Engineer: The target is a carrier domain-containing protein from Streptomyces: MQKNAGAEATTLPWLQTTVREVLQLAESEEVAARTLRELAATSLQTVGVQYRILRESAVQVEMSELIGDTTVAELAALIDGRRQSAA

The starting antibody Fv, with heavy (HC) and light (LC) chains each numbered sequentially, is: VH: QVQLQQSGPRLVRPSQTLSLTCAISGDSISSSSQAWSWIRQSPSRGLEWLGRTFYDGKWNNDYAVSVKSRITVNPDTSRNQFTLQLNSVTPEDTALYYCARETILPFAIVPLYFDYWGQGTLVTVSS VL: QSALTQPASVSGSPGQSITISCTGTSSDIGSNNLVNWYQQHPDKAPKVLLYEVSKRPSGVSSRFSGSKSGNTASLTISGLQAEDQADYHCSSYDPKTGTVFGGGTKLTVL

A model of the two together, with the target as the first chain:
């Protein structure tokens, strides 16, 4: 709710916060090195992460990219790469 | 019990703005677990989601790509209602228009399904 | 053109089972479980019948069941009854476009 999608500096901090919010994890939970599967995301929560990424970064991420072996940190790098290409 | 009551004109001329209102009883338009949508239905296109408004600490909108340049959905918290405005209508906009409550996943705002619908308003766009 | 493909009509006799298909793409039905089915009787608003592929809201008969495989979702109505004669609409979620619907299927009970 309080995150500003207009902050262009880095994706990883807001993505970690978003993942914690959607998955209802503690604020101290380590997420960067883990996949959504390892964090026990449900299918609905995974769609939720997909939606939040699109809404807040304008970058489209496919479900196959979210349910695979990609860690949250790797996902942030993928998002950053796509934002640079779209510029 | 949640009820959605629609109102608005049933005939609109081409190039004008179609305006409809949906009044909500039995729930608050500011509920964080709901979104408020407009959906239309025609023989040629079937059901078509148009857009929504929702509150998550501020008012937000999502609009279907097909109408995004012409549509506005506005909440009115004082009257507990929301409106549809569709600009520059053509005969292709002739349809039965529904408002609907959309159950959402609170933190992700993902649409789940539409559980309450208004009675429908048949709007004809014609000269 | 609707984003999801349904047969225009299906018919069956009382007591039979029928299935209505809903075919989308890898970006909607193929990518998530946000598939819903709505029943619509003449001159009435649609009513949610199933959500998240196969979940039934309270008050919906167990004669209605749902499944999906790949890019196709299915609604099955067992023990067909006269009251089942209605239009049936599927919906799914596509992140690019939001909620998308099928073109609808008219079920006739013979």
């Amino acid at each position: 709710m309080q995150k500003n999608a207009g902050a262009e500096a880095t994706t990883l901090p807001w993505l970690q916060t978003t993942v914690r919010e959607v998955l209802q994890l503690a604020e101290s939970e380590e997420v960067a090195a883990r996949t959504l599967r390892e964090l026990a995301a449900t299918s609905l929560q995974t769609v939720g992460v997909q939606y939040r990424i699109l809404r807040e970064s304008a970058v489209q991420v496919e479900m196959s990219e979210l349910i695979g072996d990609t860690t949250v940190a790797e996902l942030a790098a993928l998002i950053d790469g796509r934002r640079q290409s779209a510029a | 019990q949640v009820q959605l009551q629609q109102s608005g004109p049933r005939l609109v001329r081409p190039s004008q703005t179609l305006s409809l209102t949906c009044a909500i009883s039995g729930d608050s338009i500011s509920s964080s677990s709901q979104a408020w949508s407009w959906i239309r239905q025609s023989p040629s296109r079937g059901l078509e989601w148009l857009g929504r408004t929702f509150y998550d600490g501020k008012w937000n909108n999502d609009y279907a790509v097909s109408v995004k340049s012409r549509i506005t959905v506005n909440p009115d918290t004082s009257r507990n209602q929301f409106t549809l405005q569709l600009n520059s209508v053509t005969p292709e906009d002739t349809a039965l228009y529904y408002c609907a409550r959309e159950t959402i996943l609170p933190f992700a705002i993902v649409p789940l399904y539409f559980d309450y619908w208004g009675q429908g308003t048949l709007v004809t766009v014609s000269s | 053109q609707s984003a999801l493909t349904q047969p225009a009509s299906v018919s069956g006799s009382p007591g039979q089972s029928i299935t209505i298909s809903c075919t989308g793409t890898s970006s909607d039905i193929g990518s998530n479980n946000l598939v819903n089915w709505y029943q619509q009787h003449p001159d009435k608003a649609p009513k949610v019948l199933l959500y998240e592929v196969s979940k039934r809201p309270s008050g919906v008969s167990s004669r209605f069941s749902g499944s999906k495989s790949g890019n196709t979702a299915s609604l099955t109505i067992s023990g067909l009854q006269a009251e089942d004669q209605a239009d049936y609409h599927c919906s799914s979620y596509d992140p690019k476009t939001g909620t998308v619907f099928g073109g609808g299927t008219k079920l006739t009970v013979l």

Analyst: Every structure and binding outcome here is a computer prediction rather than a measurement.

Engineer: The first step changes LC asparagine 32 to tyrosine and LC proline 95 to leucine. The asparagine rests against target Val47, the proline against target Gln50. What happens?

Analyst: The pair is predicted to stabilize the complex, and this variant becomes the current lead. LC Tyr32 keeps target Val47, adds Met63 and hydrogen bonds to Gln50. LC Leu95 spans target Gln50, Tyr51, Leu54 and Gln60. The wider coverage probably outweighs losses elsewhere, including the hydrogen bond from HC Asn60 to target Arg55, though neither substitution can be credited alone.

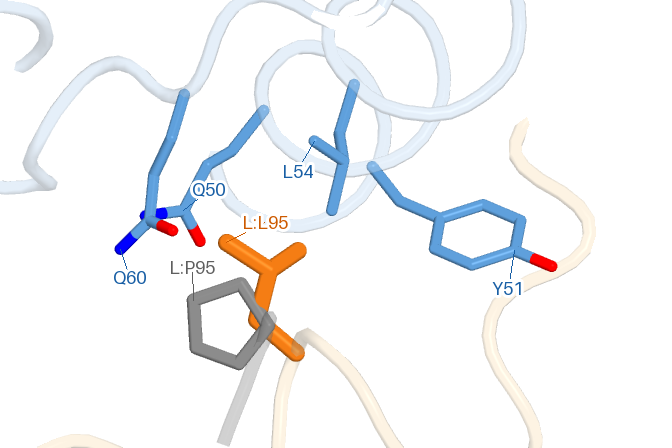
LC proline 95 to leucine, with the old side chain gray, the new one orange, and target Gln50, Tyr51, Leu54 and Gln60 blue. Throughout, dashed lines are the polar contacts of just the one model drawn; the text follows the consensus of the predictions, so the two can differ.

Engineer: What about HC valine 110 to glycine with LC tyrosine 32 to glycine? The valine contacts target Val47 and Tyr51, and the tyrosine meets target Val47, Gln50 and Met63.

Analyst: These are predicted to destabilize the complex greatly, and no reliable binding arrangement emerges. Removing both side chains likely uncovers target Val47 and loosens two binding loops.

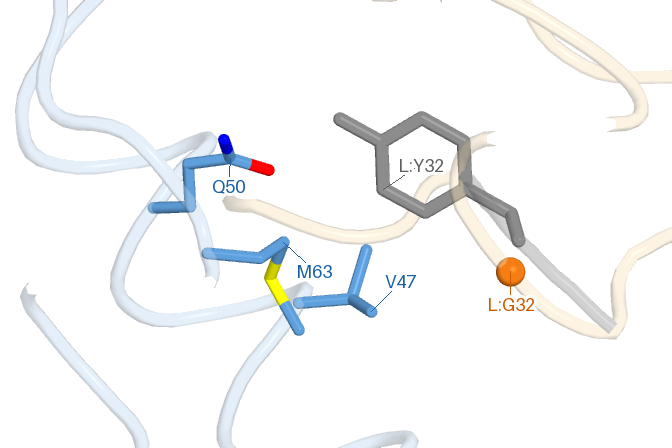
LC tyrosine 32 to glycine, overlaid on the current lead's pose beside target Val47, Gln50 and Met63.

Engineer: And LC lysine 96 to glycine? The lysine only grazes target Leu54 and Gln60.

Analyst: Predicted stability is essentially unchanged, so the current lead keeps lysine. Glycine has no lasting target contact, while HC Phe107 picks up target Glu21. The lysine's marginal contacts seem to contribute little.

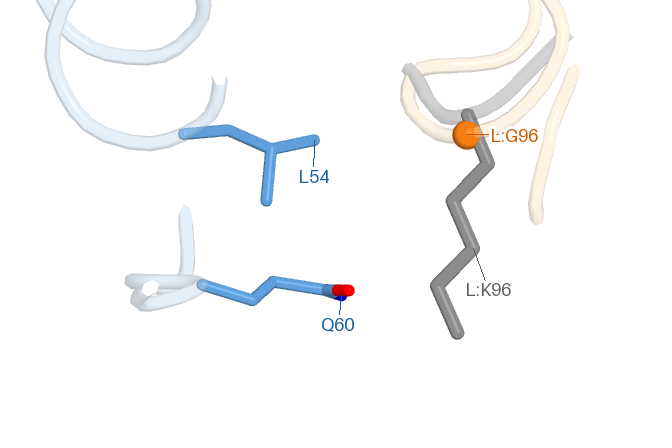
LC lysine 96 to glycine, near target Leu54 and Gln60.

Engineer: In CDR-L2, LC Glu52 brushes target Leu44. How does glutamate 52 to leucine fare?

Analyst: It is predicted to destabilize the complex. The leucine does settle against target Leu44, but HC Asp62 loses its salt bridge to target Arg55, and HC Ile109 and LC Tyr93 each lose a contact. HC Lys58 also brings positive charge near that arginine. These shifts may outweigh both the new hydrophobic contact and a restored hydrogen bond from HC Asn60.

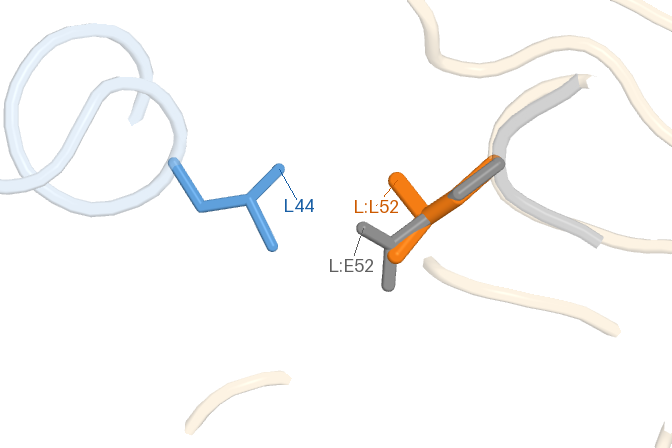
LC glutamate 52 to leucine, beside target Leu44.

Engineer: The next step pairs HC isoleucine 109 to valine with HC valine 110 to phenylalanine, in CDR-H3. Both old residues touch target Tyr51; the isoleucine also reaches Arg55, and the valine Val47.

Analyst: The prediction is a less stable complex. HC Val109 no longer reaches target Arg55. HC Phe110 keeps the valine's partners, but LC Leu34 loses target Leu44 and LC Tyr93 loses target Val47. The ring may crowd the light chain away, although the two effects cannot be separated.

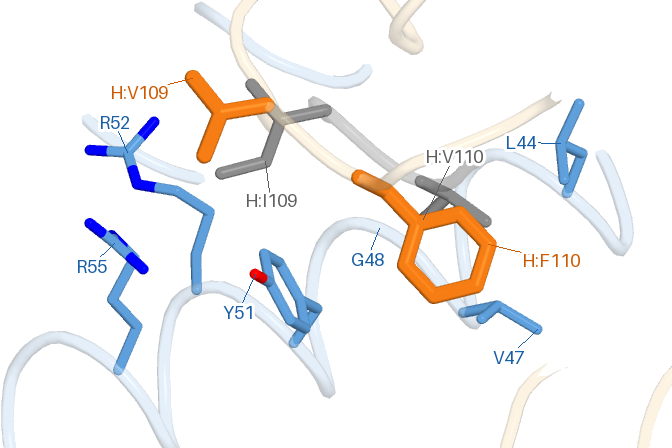
HC isoleucine 109 to valine and valine 110 to phenylalanine, with target Leu44, Val47, Tyr51 and Arg55.

Engineer: Take HC alanine 108 to asparagine with LC tyrosine 32 to isoleucine. The alanine sits against target Val22 and Gly48, the tyrosine against target Val47, Gln50 and Met63.

Analyst: Strong destabilization is predicted, with no dependable pose to inspect. Plausibly, asparagine is too large and polar for the close approach to target Gly48. Isoleucine also has no side-chain group to replace the tyrosine's hydrogen bond.

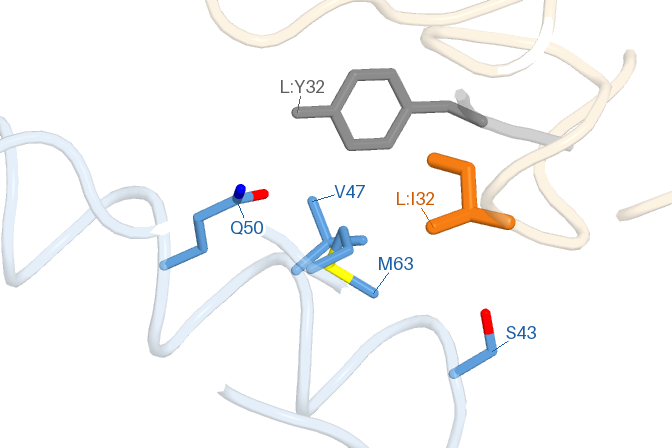
LC tyrosine 32 to isoleucine, with target Ser43, Val47, Gln50 and Met63.

Engineer: What follows from HC asparagine 61 to glutamine plus LC leucine 95 to tyrosine? The asparagine skims target Arg55, while the leucine lies among target Gln50, Tyr51, Leu54 and Gln60.

Analyst: Together they are predicted to destabilize the complex severely. The antibody cannot be placed with confidence, so the cause is uncertain. A bulky tyrosine in the leucine's well-surrounded site is the likelier suspect.

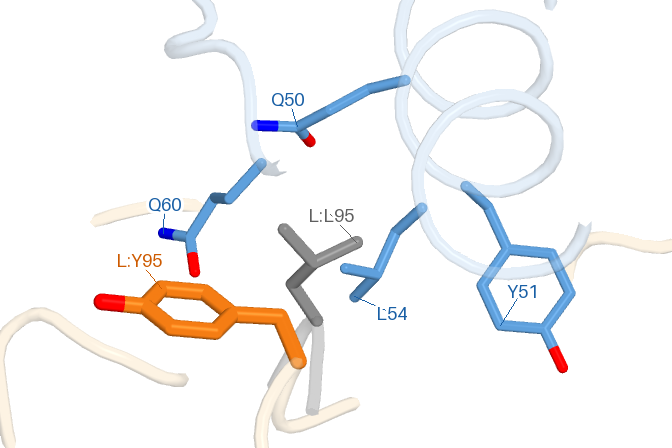
LC leucine 95 to tyrosine, superimposed on the current lead's pose with target Gln50, Tyr51, Leu54 and Gln60.

Engineer: Next come HC asparagine 60 to aspartate and HC leucine 105 to tyrosine. The asparagine is just within reach of target Arg55, and the leucine leans on target Leu44.

Analyst: The predicted effect is about neutral, and neither is carried forward. HC Asp60 forms a salt bridge with target Arg55, and HC Tyr105 covers target Leu44 and Gln45, while LC Tyr93 loses target Val47. That loss, or the cost of stripping water from polar groups, may cancel the gains.

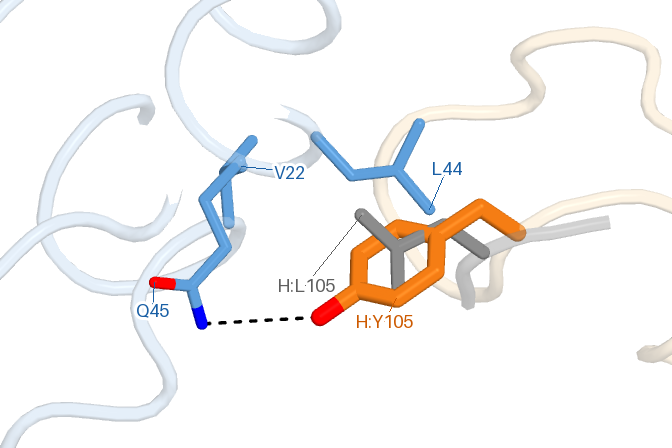
HC leucine 105 to tyrosine, with target Val22, Leu44 and Gln45.

Engineer: What does HC valine 110 to alanine do, given the valine's contacts with target Val47 and Tyr51?

Analyst: This single substitution is predicted to destabilize the complex sharply. Alanine hardly reaches target Val47 and misses Tyr51. LC Leu95 loses that tyrosine too, and HC Ile109 loses target Arg55. Contacts gained by HC Phe107 and LC Lys96 do not compensate, suggesting that the valine's branched side chain supports the surrounding packing.

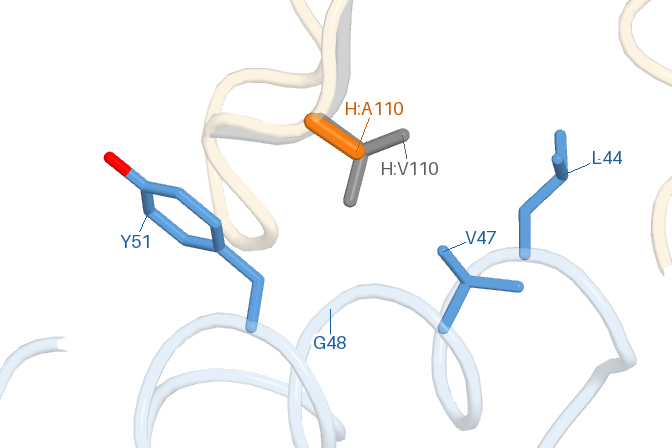
HC valine 110 to alanine, with target Leu44, Val47, Gly48 and Tyr51.

Engineer: How about HC leucine 105 to valine with LC tyrosine 93 to phenylalanine? The old residues touch target Leu44 and Val47, respectively.

Analyst: This step is predicted to stabilize the complex, so both join the current lead. HC Val105 retains target Leu44, LC Phe93 switches to target Tyr51, and HC Phe107 gains target Glu21. Shedding the hydroxyl may let LC Phe93 sit better against an aromatic partner, but either substitution could be responsible.

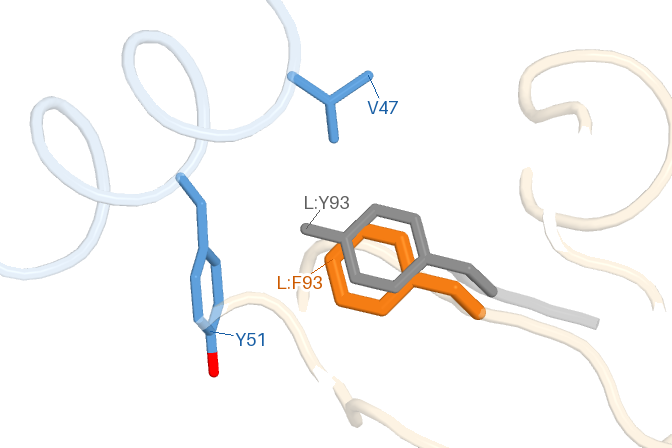
LC tyrosine 93 to phenylalanine, with target Val47 and Tyr51.

Engineer: HC Leu112 also lies against target Leu44. What comes of leucine 112 to phenylalanine?

Analyst: The complex is predicted to lose stability. The phenylalanine makes no persistent target contact, although HC Pro111 now meets target Tyr51. The rigid ring probably cannot fit where the leucine sits.

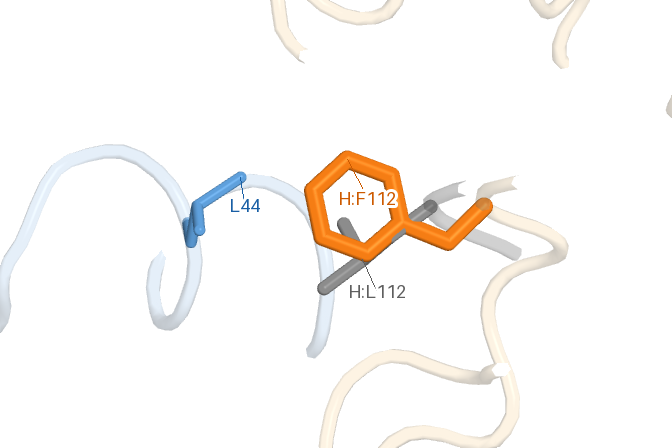
HC leucine 112 to phenylalanine, with target Leu44.

Engineer: And LC leucine 95 to phenylalanine, where the leucine contacts target Gln50, Tyr51, Leu54 and Gln60?

Analyst: That is predicted to destabilize the complex substantially. The ring loses target Tyr51 while keeping the other partners, and LC Phe93 gains target Val47. Such modest contact changes only partly explain the result. The site seems to prefer leucine's shape to a flat ring, consistent with the earlier tyrosine variant.

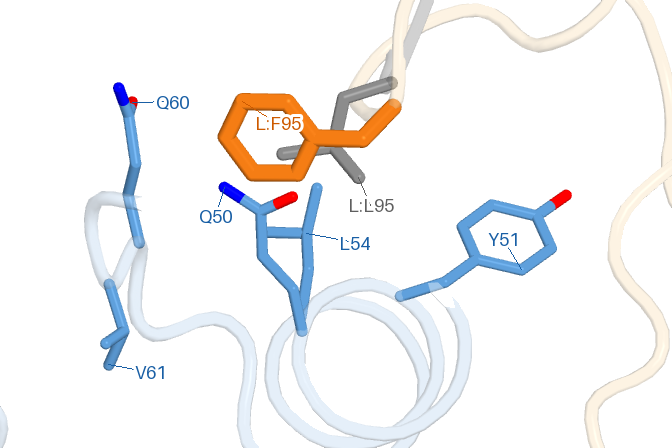
LC leucine 95 to phenylalanine, with target Gln50, Tyr51, Leu54, Gln60 and Val61.

Engineer: Consider HC arginine 52 to leucine with LC tyrosine 32 to arginine. HC Arg52 lies near the likewise positive target Arg55. The tyrosine touches target Val47 and hydrogen bonds to Gln50.

Analyst: A large destabilization is predicted. LC Arg32 preserves the tyrosine's contacts and adds target Met63, but HC Leu52 does not engage the target. Target Arg55 loses both its salt bridge to HC Asp62 and its contact with HC Ile109, and HC Phe107 leaves target Glu21. HC Arg52 may organize this region despite its charge, though the light-chain substitution could share the blame.

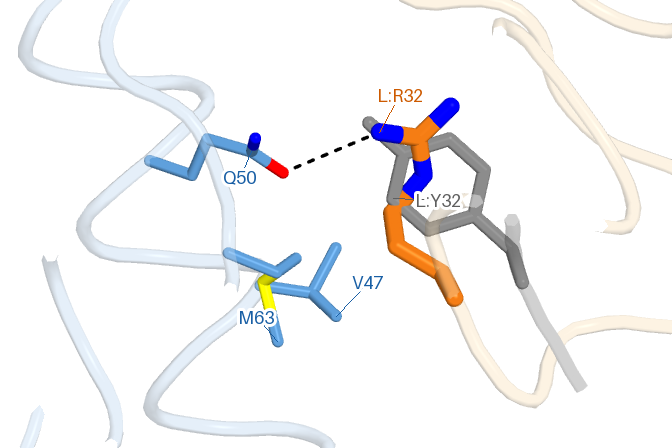
LC tyrosine 32 to arginine, with target Val47, Gln50 and Met63.

Engineer: Another step combines HC valine 110 to threonine with LC glutamate 52 to leucine. The valine sits on target Val47 and Tyr51, and the glutamate lightly touches target Leu44.

Analyst: The combination is predicted to destabilize the complex heavily, leaving no trustworthy pose. Threonine resembles valine in shape, but probably puts a hydroxyl into a hydrophobic patch. LC Leu52 is unfavorable alone in an earlier step, so both may contribute.

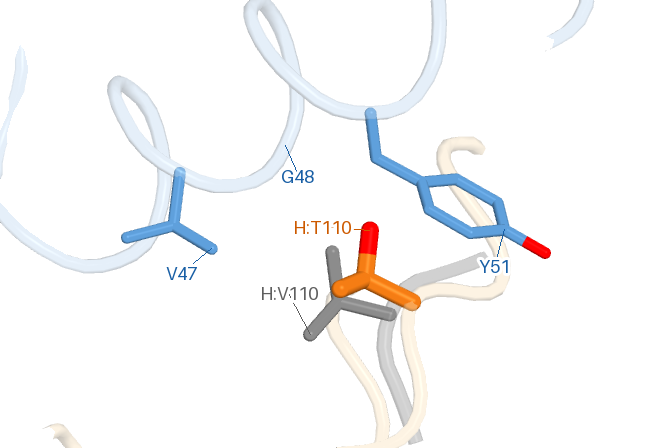
HC valine 110 to threonine, with target Val47, Gly48 and Tyr51.

Engineer: What about HC phenylalanine 107 to aspartate with LC leucine 95 to histidine? The phenylalanine touches target Glu21 and has a backbone hydrogen bond with target Arg52. The leucine contacts target Gln50, Tyr51, Leu54 and Gln60.

Analyst: The predicted complex is far less stable, and the antibody docks differently. HC Asp107 makes a backbone hydrogen bond with target Gln50 but approaches the negatively charged target Glu62, while LC His95 lands on target Val22. Making two hydrophobic anchors polar likely undermines the original orientation.

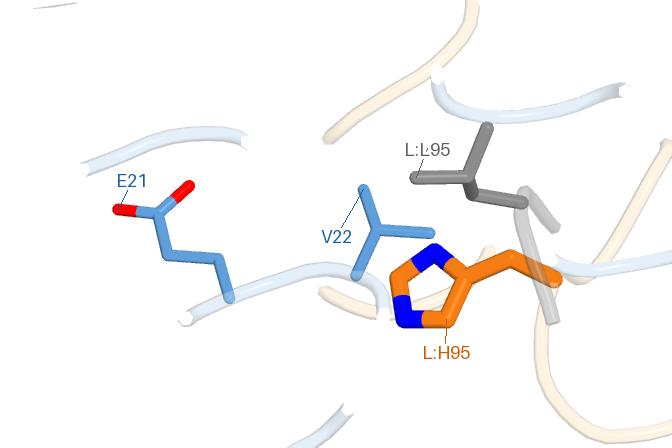
LC leucine 95 to histidine, with the current lead overlaid on the variant's pose near target Glu21 and Val22.

Engineer: How does HC isoleucine 109 to phenylalanine fare? The isoleucine rests on target Tyr51 and Arg55.

Analyst: It is predicted to stabilize the complex and enters the current lead. The ring trades those partners for target Arg52, while HC Leu112 loses target Leu44. An aromatic face can lie favorably along an arginine side chain, which may explain the gain.

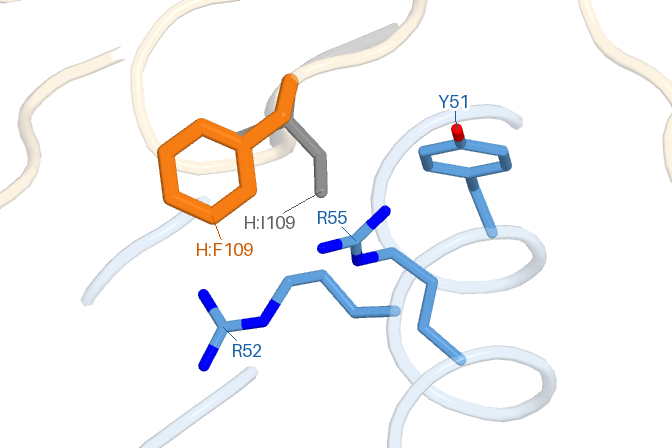
HC isoleucine 109 to phenylalanine, with target Tyr51, Arg52 and Arg55.

Engineer: Which design ranks highest overall?

Analyst: This one, carrying HC Val105 and Phe109 with LC Tyr32, Phe93 and Leu95. Its interface is modelled with confidence, and its complex is predicted to be far more stable than the starting one. Its sequence is: VH: QVQLQQSGPRLVRPSQTLSLTCAISGDSISSSSQAWSWIRQSPSRGLEWLGRTFYDGKWNNDYAVSVKSRITVNPDTSRNQFTLQLNSVTPEDTALYYCARETIVPFAFVPLYFDYWGQGTLVTVSS VL: QSALTQPASVSGSPGQSITISCTGTSSDIGSYNLVNWYQQHPDKAPKVLLYEVSKRPSGVSSRFSGSKSGNTASLTISGLQAEDQADYHCSSFDLKTGTVFGGGTKLTVL

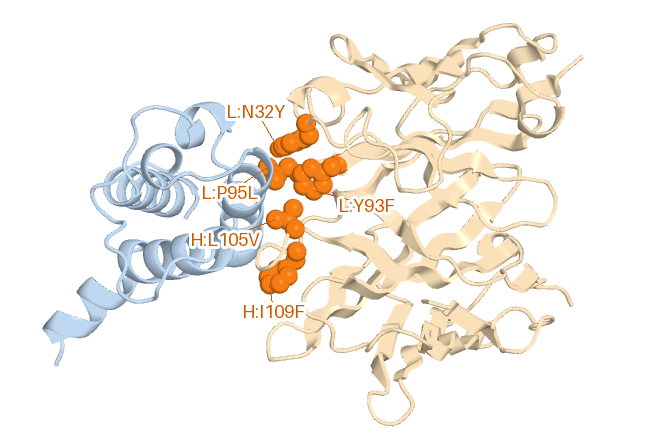
The whole final complex, with the target pale blue, the binder pale orange, and side chains that differ from the start as orange spheres.

Engineer: What does this target want from a binder?

Analyst: The predictions favor closely fitted hydrophobic side chains along the target's helical face from Leu44 to Arg55. Single substitutions give the clearest evidence: HC Val110 on target Val47 and Tyr51, LC Leu95 among target Gln50, Tyr51, Leu54 and Gln60, and HC Phe109 against target Arg52.

Paired substitutions more tentatively support a hydrogen-bonding LC Tyr32, aromatic LC Phe93 and HC Phe107, small HC Ala108 and compact HC Val105. Keeping HC Arg52 and the salt bridge from HC Asp62 to target Arg55 also looks favorable.

The predictions disfavor shrinking HC Val110, placing rings at LC 95 or HC 112, and leucine at LC 52. Making the hydrophobic anchors polar appears risky, and added contacts seem to help little when they disturb existing ones.